# Shaping a minibinder against a NADAR domain

The target is a NADAR domain-containing protein from Rhodospirillales: MADAEIRFYRASEKPYGAFSNLYRRPIEFEGETFATSEHAYQAGKARKPEVREWVLSAPSPALVAMAAHGLYYWDIMPGWSRTKFDRMRGVLRAKFTQHEDLKELLLSTGNARLVESATVDNEVNRLWGEVNGEGRNMLGELLMELRAELRQQGKGVRRRAA

The starting design is an 80-residue minibinder: MDPFENLIWFLVDIKGIDEEKAKKILKKYKKKFKKKKKKITLEDLKEFFDEVKDAKGEFSDEMLEYIDFINKYFKRQLGK

Folding the sequences together gives this model.
Amino acid sequence: MADAEIRFYRASEKPYGAFSNLYRRPIEFEGETFATSEHAYQAGKARKPEVREWVLSAPSPALVAMAAHGLYYWDIMPGWSRTKFDRMRGVLRAKFTQHEDLKELLLSTGNARLVESATVDNEVNRLWGEVNGEGRNMLGELLMELRAELRQQGKGVRRRAA
Amino acid sequence: MDPFENLIWFLVDIKGIDEEKAKKILKKYKKKFKKKKKKITLEDLKEFFDEVKDAKGEFSDEMLEYIDFINKYFKRQLGK
């Protein structure tokens, strides 16, 4: 068998729902504790502190995402379209290095292609995932990038710990 | 993102409602909004939410909180 493909989307799916940004697992990022990687990611989008506080006060991770999706242009951090990928990269690194079980889950996927498989065809879903096999799958790409990074670090650490 | 596209995303991708069903319901409420006024009222969205709640049943309080959040945001924008 060539490389497997792992498709994930809803945080409730087992076991790979843990790759969703909506999966409830607290992370420390930029000196704050966030309930999920979605909170940490979207906290960088809002330009004004009061709008940021409003987004983060949503009663669920899904509603954080909805609130951020609905921001008007003037409430969005300048340059967000360019900086959001580096922010997601840092947020994912925090998530999967701070939780050993999540790190092990990510590493356990071997060389499988990881795909955020969304249903609704919209720009956000095509950017971060795939809809009907089409899209940039940036969440999957960043997860695979991080997986490779962690694999190299793990090899060094295990050799020295022995 | 357009508010109705955002609602379709939530209903389908988060709550697992059938996409064609969600679009049919949303299309009904888009007609109401175009016909009456530009501003979405809490009552308009509650009627929309009440109609879709039978599909999943348990998320109506969450949607009402979101509607309240959206109205606060719109109020701040209209006050400018």
């Amino acid at each position: 068998m060539a490389d497997a493909e792992i498709r994930f989307y809803r945080a409730s799916e087992k076991p790979y729902g843990a790759f969703s940004n909506l999966y409830r697992r607290p992370i420390e990022f930029e000196g704050e504790t966030f309930a999920t990687s979605e909170h940490a990611y979207q906290a960088g989008k809002a330009r004004k502190p009061e709008v940021r506080e409003w987004v983060l006060s949503a009663p669920s991770p899904a509603l954080v995402a909805m609130a951020a999706h609905g921001l008007y242009y003037w409430d969005i951090m300048p340059g967000w379209s360019r900086t959001k990928f580096d922010r997601m990269r840092g947020v994912l690194r925090a998530k999967f290095t701070q939780h050993e079980d999540l790190k092990e889950l990510l590493l356990s996927t071997g060389n499988a292609r990881l795909v955020e498989s969304a249903t609704v065809d919209n720009e956000v879903n095509r950017l971060w995932g795939e809809v009907n096999g089409e899209g940039r799958n940036m969440l999957g790409e960043l997860l695979m990038e991080l997986r490779a990074e962690l694999r190299q670090q793990g090899k060094g650490v295990r050799r020295r710990a022995a | 993102m357009d508010p109705f596209e955002n609602l379709i995303w939530f209903l389908v991708d988060i709550k697992g409602i059938d996409e064609e069903k969600a679009k049919k319901i949303l299309k009904k409420y888009k007609k109401k909004f175009k016909k009456k006024k530009k501003k979405i009222t809490l009552e308009d969205l509650k009627e929309f939410f009440d109609e879709v709640k039978d599909a999943k049943g348990e998320f109506s309080d969450e949607m009402l909180e979101y509607i309240d959040f959206i109205n606060k945001y719109f109020k701040r924008q209209l006050g400018k």

The site centers on a largely nonpolar stretch of the target, from W54 to D75, flanked by Y9, R10 and the segment from T119 to N125. The binder meets it mainly with helices 1 and 4. All structures and binding effects here are computed, not measured. Each design adds changes to the incumbent, the best design so far.

## The ends and faces of helices 1 and 4

Design 1 changes L to I at position 7, V to N at 12, E to Y at 19 and E to K at 65. The binder's V12 rests on the target's T119 and V120, with a backbone hydrogen bond to R10. E65 meets target P59, while L7 and E19 only graze the target. The predicted interaction loses much of its strength. I7 settles against target M66, but N12 hardly engages and Y19 and K65 hold nothing. A polar amide may be a poor substitute for valine beside V120.

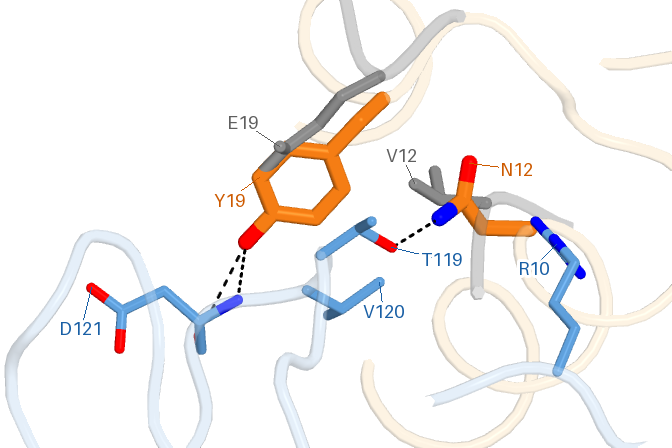
V12N and E19Y near target R10, T119 and V120, with old side chains gray, new ones orange and target residues blue. Throughout, dashed lines are the polar contacts of just the one model drawn; the description keeps to bonds found in a majority of the models.

Design 2 changes N to L at position 6, D to E at 61, Y to D at 66 and Q to N at 77. N6 hydrogen-bonds to the backbone of target M66, Y66 lies on target L63 and M66, and Q77 bonds to target W74 and D75. D61 is free. With these introduced, predicted affinity rises sharply, and this becomes the incumbent. L6 covers target M66 and H69, D66 keeps L63, N77 makes a backbone bond to Y72, and E61 stays free. The binder's F69 also gains target L63. Better nonpolar contact may explain the gain, though no change is isolated.

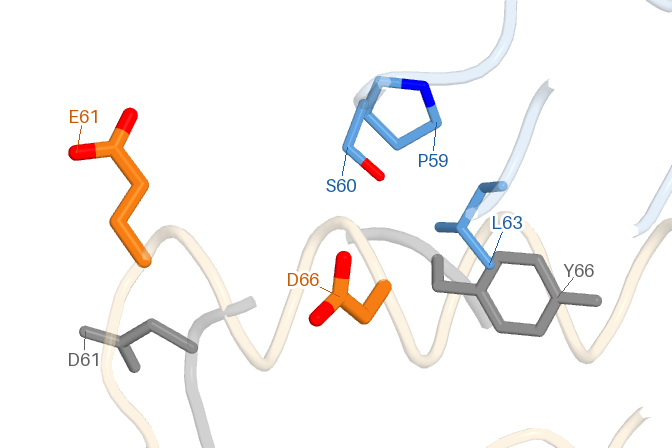
Y66D and D61E near target P59, S60 and L63, with the old binder laid onto the new pose.

Design 3 changes D to H at position 13, E to L at 65, F to W at 69 and R to M at 76. D13 hydrogen-bonds to the target's N125, R10, T119 and V120. F69 nestles among target W54, A58, P59, L63 and A67, while E65 meets P59 and R76 meets W54. The predicted change in binding is a large decrease, and no reliable placement emerges. Histidine may break the polar network, or tryptophan may overfill the hollow.

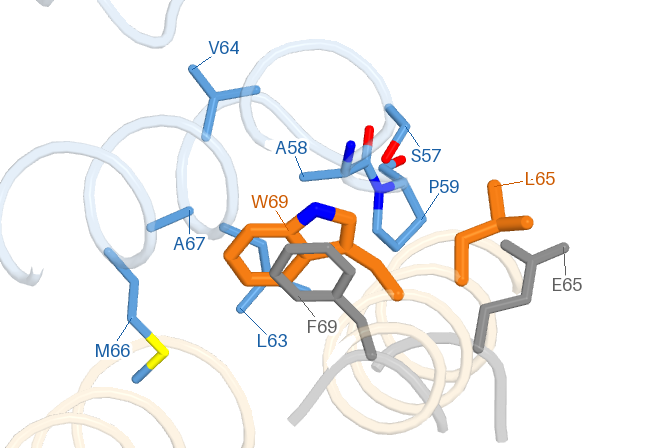
F69W and E65L on the earlier design's pose, near target A58, P59, L63 and A67.

## Around the target's A62, L63 and M66

Design 4 changes F to S at position 10, G to E at 16 and D to L at 66. The binder's F10 covers target A62, L63 and M66, G16 skims R10, and D66 touches L63. If we introduce these changes, we see much looser predicted binding, in a different pose. L66 reaches target P59 and L63, but S10 and E16 make no lasting contact. Losing the ring probably leaves a greasy patch uncovered.

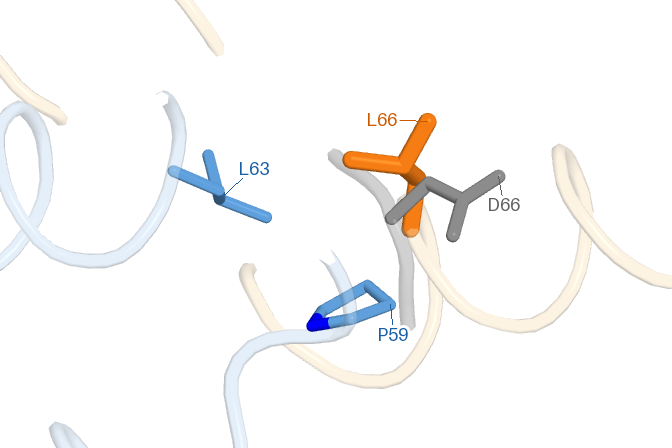
D66L beside target P59 and L63, with the old binder laid onto the new pose.

Design 5 changes F to L at position 10, E to L at 19, E to I at 65 and R to F at 76. F10 spans target A62, L63 and M66, E19 brushes T119 and V120, E65 meets P59, and R76 leans on W54. As a result, much predicted affinity is lost. L10 retains only target M66, I65 keeps P59, and L19 and F76 are unengaged. The binder's W9 also loses its bond to target Y9. Leucine may lack the breadth this patch needs.

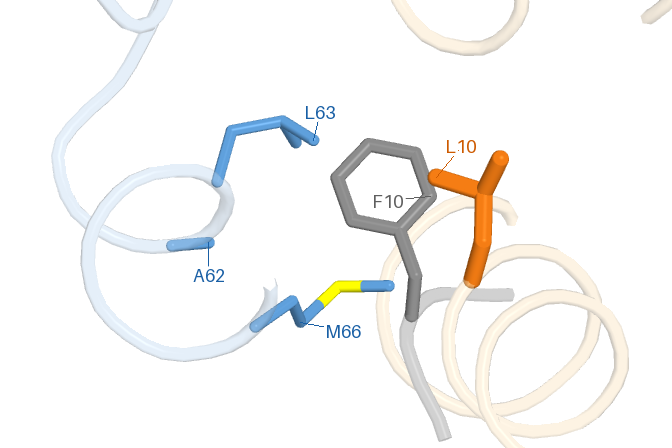
F10L near target A62, L63 and M66.

Design 6 changes L to M at position 6, I to T at 8 and E to F at 19. L6 touches target M66 and H69, I8 rests on V120, and E19 grazes T119 and V120. The modelled interaction is far weaker than the incumbent's. M6 keeps both partners and F19 reaches V120, but T8 nearly lets go of it. The smaller, more polar threonine is a plausible culprit.

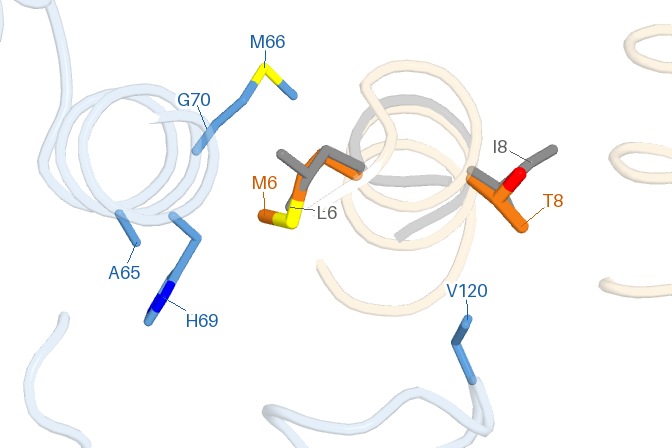
L6M and I8T near target M66, H69 and V120.

Design 7 changes D to Q at position 13, I to F at 14, E to D at 65 and Y to H at 73. D13 holds its polar network, I14 touches target A62, E65 meets P59, and Y73 lies on W54, M66 and A67. With these in place, predicted affinity falls steeply. F14 adds target L22 and A65, but D65 drifts from P59 and H73 keeps only W54. Q13 bonds to N122 and N125 while giving up R10, T119 and V120, suggesting that aspartate's short reach matters.

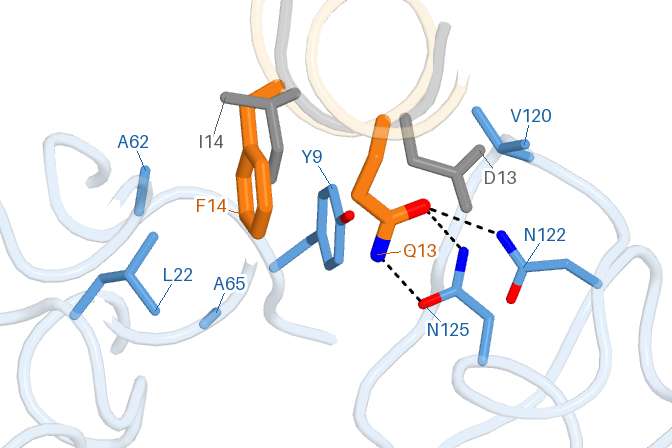
D13Q and I14F near target Y9, L22, A62, N122 and N125, with the old binder laid onto the new pose.

Design 8 changes L to F at position 6, F to I at 10, Y to I at 73 and K to Q at 80. L6, F10 and Y73 surround target M66, and K80 touches Y72. The computed effect is a large drop in binding. F6 and I73 keep their predecessors' partners, and Q80 adds a hydrogen bond to Y72. I10 loses target A62 and L63, as leucine did, again pointing to a need for the ring.

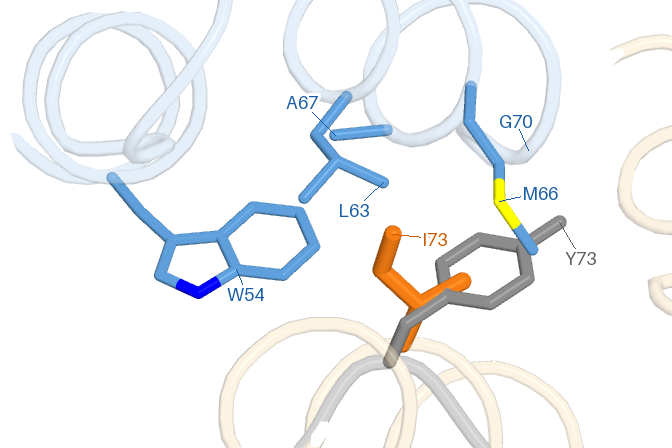
Y73I near target W54, M66 and A67.

## Beside the target's P59 and W54

Design 9 changes K to L at position 46, A to S at 55, E to S at 65 and K to Q at 80. K46 and A55 make no regular target contact, while E65 meets target P59 and K80 meets Y72. If we make these changes, predicted binding holds about steady, and the incumbent stays. S65 only skims P59, and the other three are free. Both edge contacts seem dispensable.

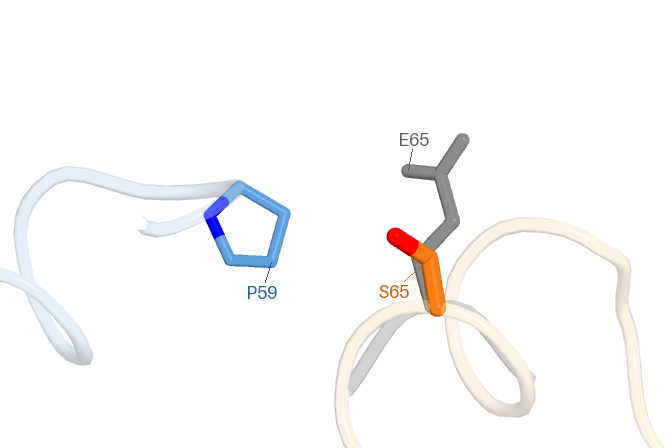
E65S beside target P59.

Design 10 changes L to F at position 6, L to I at 7, D to G at 66 and F to L at 69. L6 rests on target M66, which L7 grazes. D66 touches target L63, and F69 fills its hollow beside W54. Predicted affinity is largely lost as a result. The first three positions now make little or no contact, L69 gives up target P59 and A67, and the binder's M1 loses its backbone bond. Leucine may underfill the hollow, and glycine may loosen helix 4.

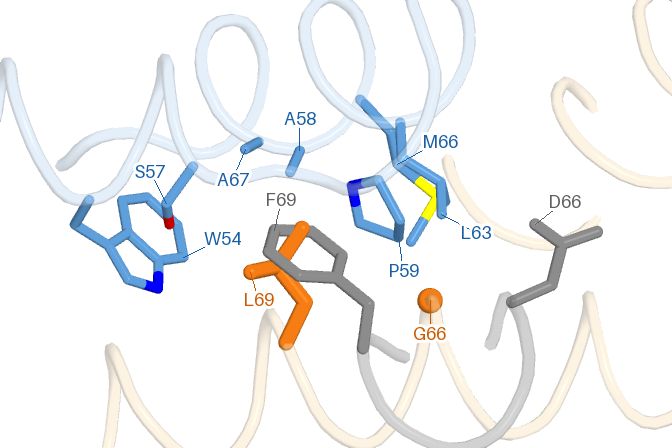
F69L and D66G near target W54, P59, L63 and A67.

Design 11 changes W to H at position 9, G to R at 16 and Y to W at 73. The binder's W9 bonds to target Y9 and touches A62 and M66. G16 skims target R10, and Y73 lies on W54, M66 and A67. The predicted interaction weakens drastically, leaving no trustworthy pose. Histidine offers less nonpolar surface, arginine could repel target R10, and tryptophan may crowd its neighbors.

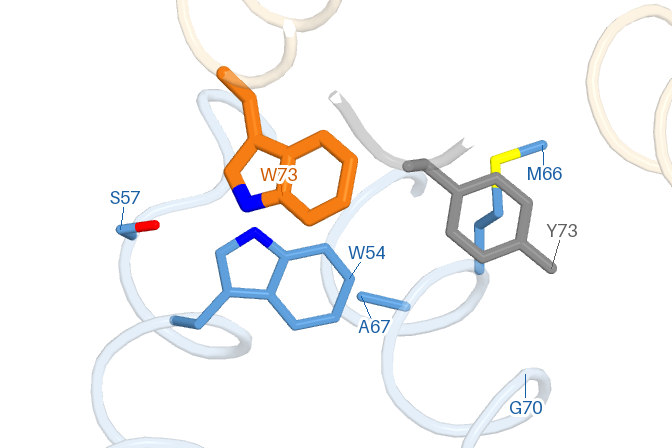
Y73W on the earlier design's pose, near target W54, M66 and A67.

## The binder's termini and the far end of helix 4

Design 12 changes M to Y at position 1, I to V at 8, E to K at 19 and K to Q at 80. M1 makes a backbone bond to target H69 and lies along N122, E123 and V124. I8 rests on target V120, which E19 grazes, and K80 meets Y72. With these introduced, modelled affinity drops a long way. Y1 holds only V124, K19 brushes T119, and V8 and Q80 lose contact. Valine, like threonine, may be too short to cover V120.

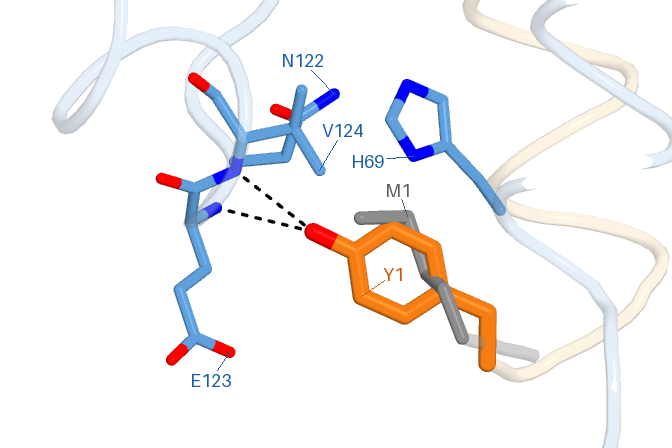
M1Y near target H69, N122, E123 and V124.

Design 13 changes K to E at position 15, K to E at 38 and Y to F at 73. Neither lysine has a regular target partner, while Y73 touches target W54, M66 and A67. The predicted change in binding is an increase, making this the incumbent. F73 keeps those partners and adds G70, and both glutamates stay free. Dropping the hydroxyl may let the ring sit more snugly, though the charge reversals could also contribute.

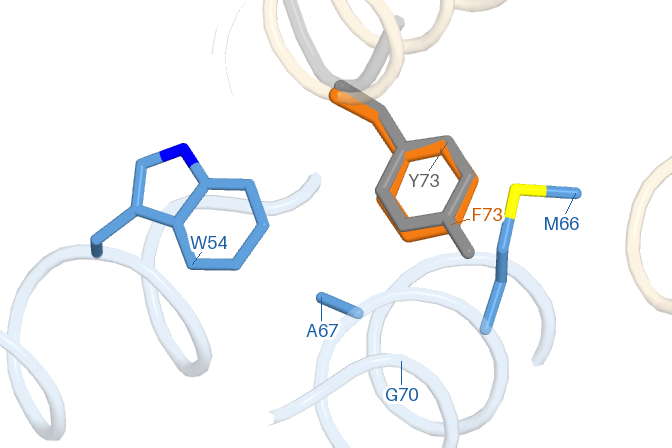
Y73F near target W54, M66, A67 and G70.

Design 14 changes K to G at position 56, K to Q at 75 and K to Q at 80. Only K80 touches the target, at Y72. If we introduce these, the prediction is much looser binding. Q80 still meets Y72, and the other two remain free. The contacts do not explain the loss.

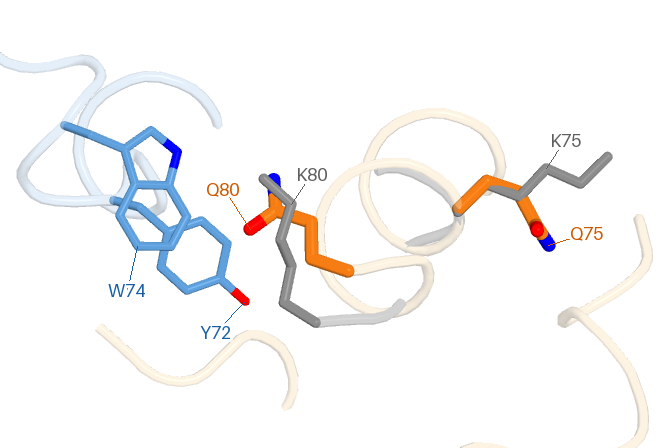
K80Q and K75Q near target Y72 and W74.

## Helix 1 and the target's T119 and V120

Design 15 changes L to Y at position 6, V to W at 12 and R to I at 76. L6 touches target H69, and V12 sits on T119 and V120. R76 leans on target W54 and now forms a salt bridge with D75. As a result of the changes, predicted affinity suffers badly, and the binder's placement becomes uncertain. The rings may be too bulky, and isoleucine cannot pair with a charge.

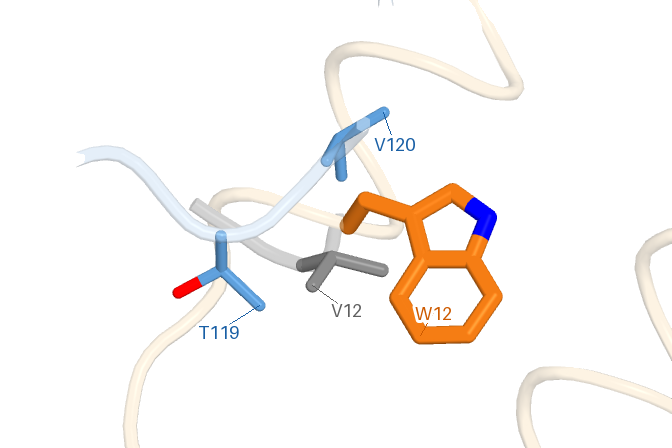
V12W on the earlier design's pose, beside target T119 and V120.

Design 16 changes V to Y at position 12, I to L at 14, E to V at 65 and F to M at 69. V12 rests on target T119 and V120, I14 meets A62, E65 grazes P59, and F69 occupies its hollow. The computed interaction loses a great deal of strength, with no dependable pose. A ring at 12 is again suspect, and flexible methionine may fill the hollow poorly.

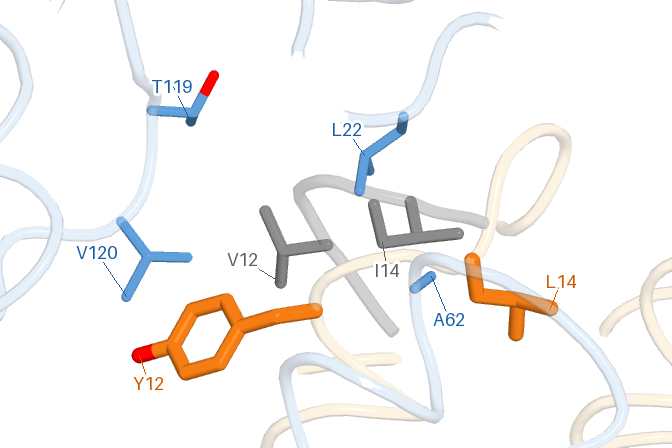
V12Y and I14L on the earlier design's pose, near target A62, T119 and V120.

Design 17 changes L to F at position 7, G to M at 16, E to R at 19 and D to S at 66. The first three lightly brush target M66, R10 and the T119 loop respectively, while D66 touches L63. With these introduced, predicted affinity falls sharply. F7 settles on target M66, M16 is free, and R19 and S66 only skim the surface. The binder's W9 changes partners and M1 loses its backbone bond, so helix 1 may have shifted.

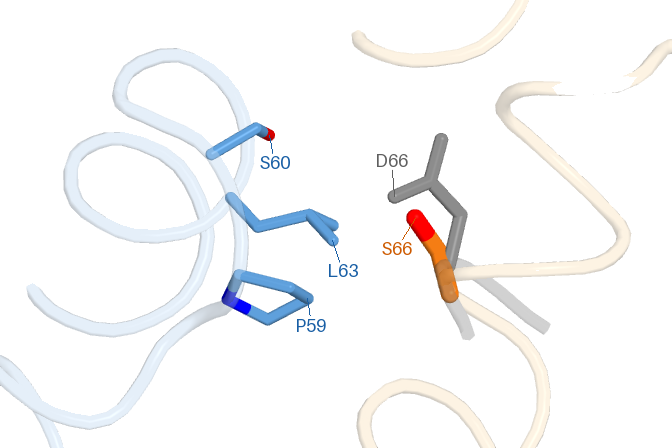
D66S near target P59, S60 and L63.

Design 18 changes L to F at position 6, I to V at 8 and D to M at 13. L6 touches target H69, I8 meets V120, and D13 hydrogen-bonds to Y9, R10, V120 and N125. The predicted effect is a large decrease in binding, without a reliable pose. Methionine cannot reproduce a carboxylate's hydrogen bonds, a likely contributor.

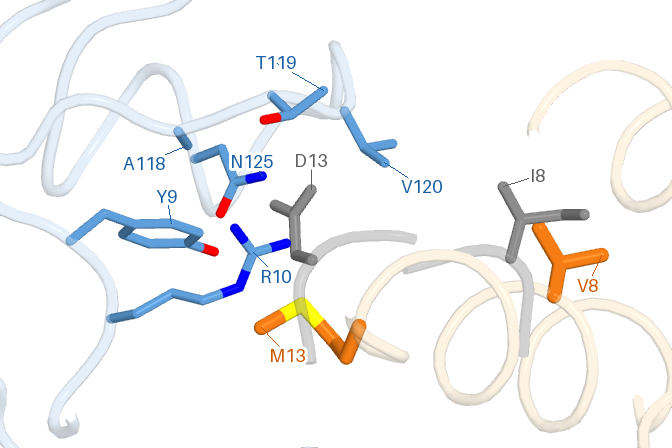
D13M and I8V on the earlier design's pose, near target Y9, R10, V120 and N125.

## The whole interface

The best overall is design 13, which keeps the changes from design 2 and is predicted to bind far better than the start, with a confidently modelled interface: MDPFELLIWFLVDIEGIDEEKAKKILKKYKKKFKKKKEKITLEDLKEFFDEVKDAKGEFSEEMLEDIDFINKFFKRNLGK

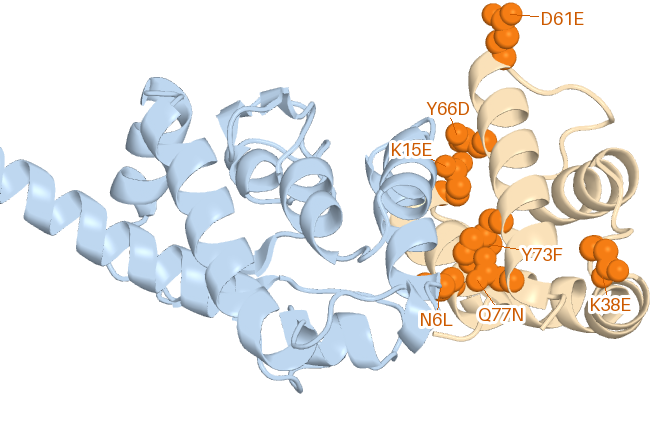
The final complex, with the target pale blue, the binder pale orange and side chains that differ from the start as orange spheres.

Because changes came in groups, preferences at single positions are inferences. The predictions favor phenylalanine at binder positions 10, 69 and 73, covering the target's nonpolar surface around W54, L63, M66 and A67. They favor a short carboxylate at 13 for the polar site by target Y9 and N125, with binder W9 alongside. Compact nonpolar side chains suit binder positions 6, 8, 12 and 14, while M1 and R76 secure the edges at target H69 and D75. Aspartate at 66 belongs to the favored set, and position 65 appears tolerant of serine.

The predictions argue against shrinking the central rings, enlarging them to tryptophan, putting an aromatic or an amide at 12, shortening I8, or replacing D13 or G16. Extra contacts at the rim do not appear to repay a disturbed center.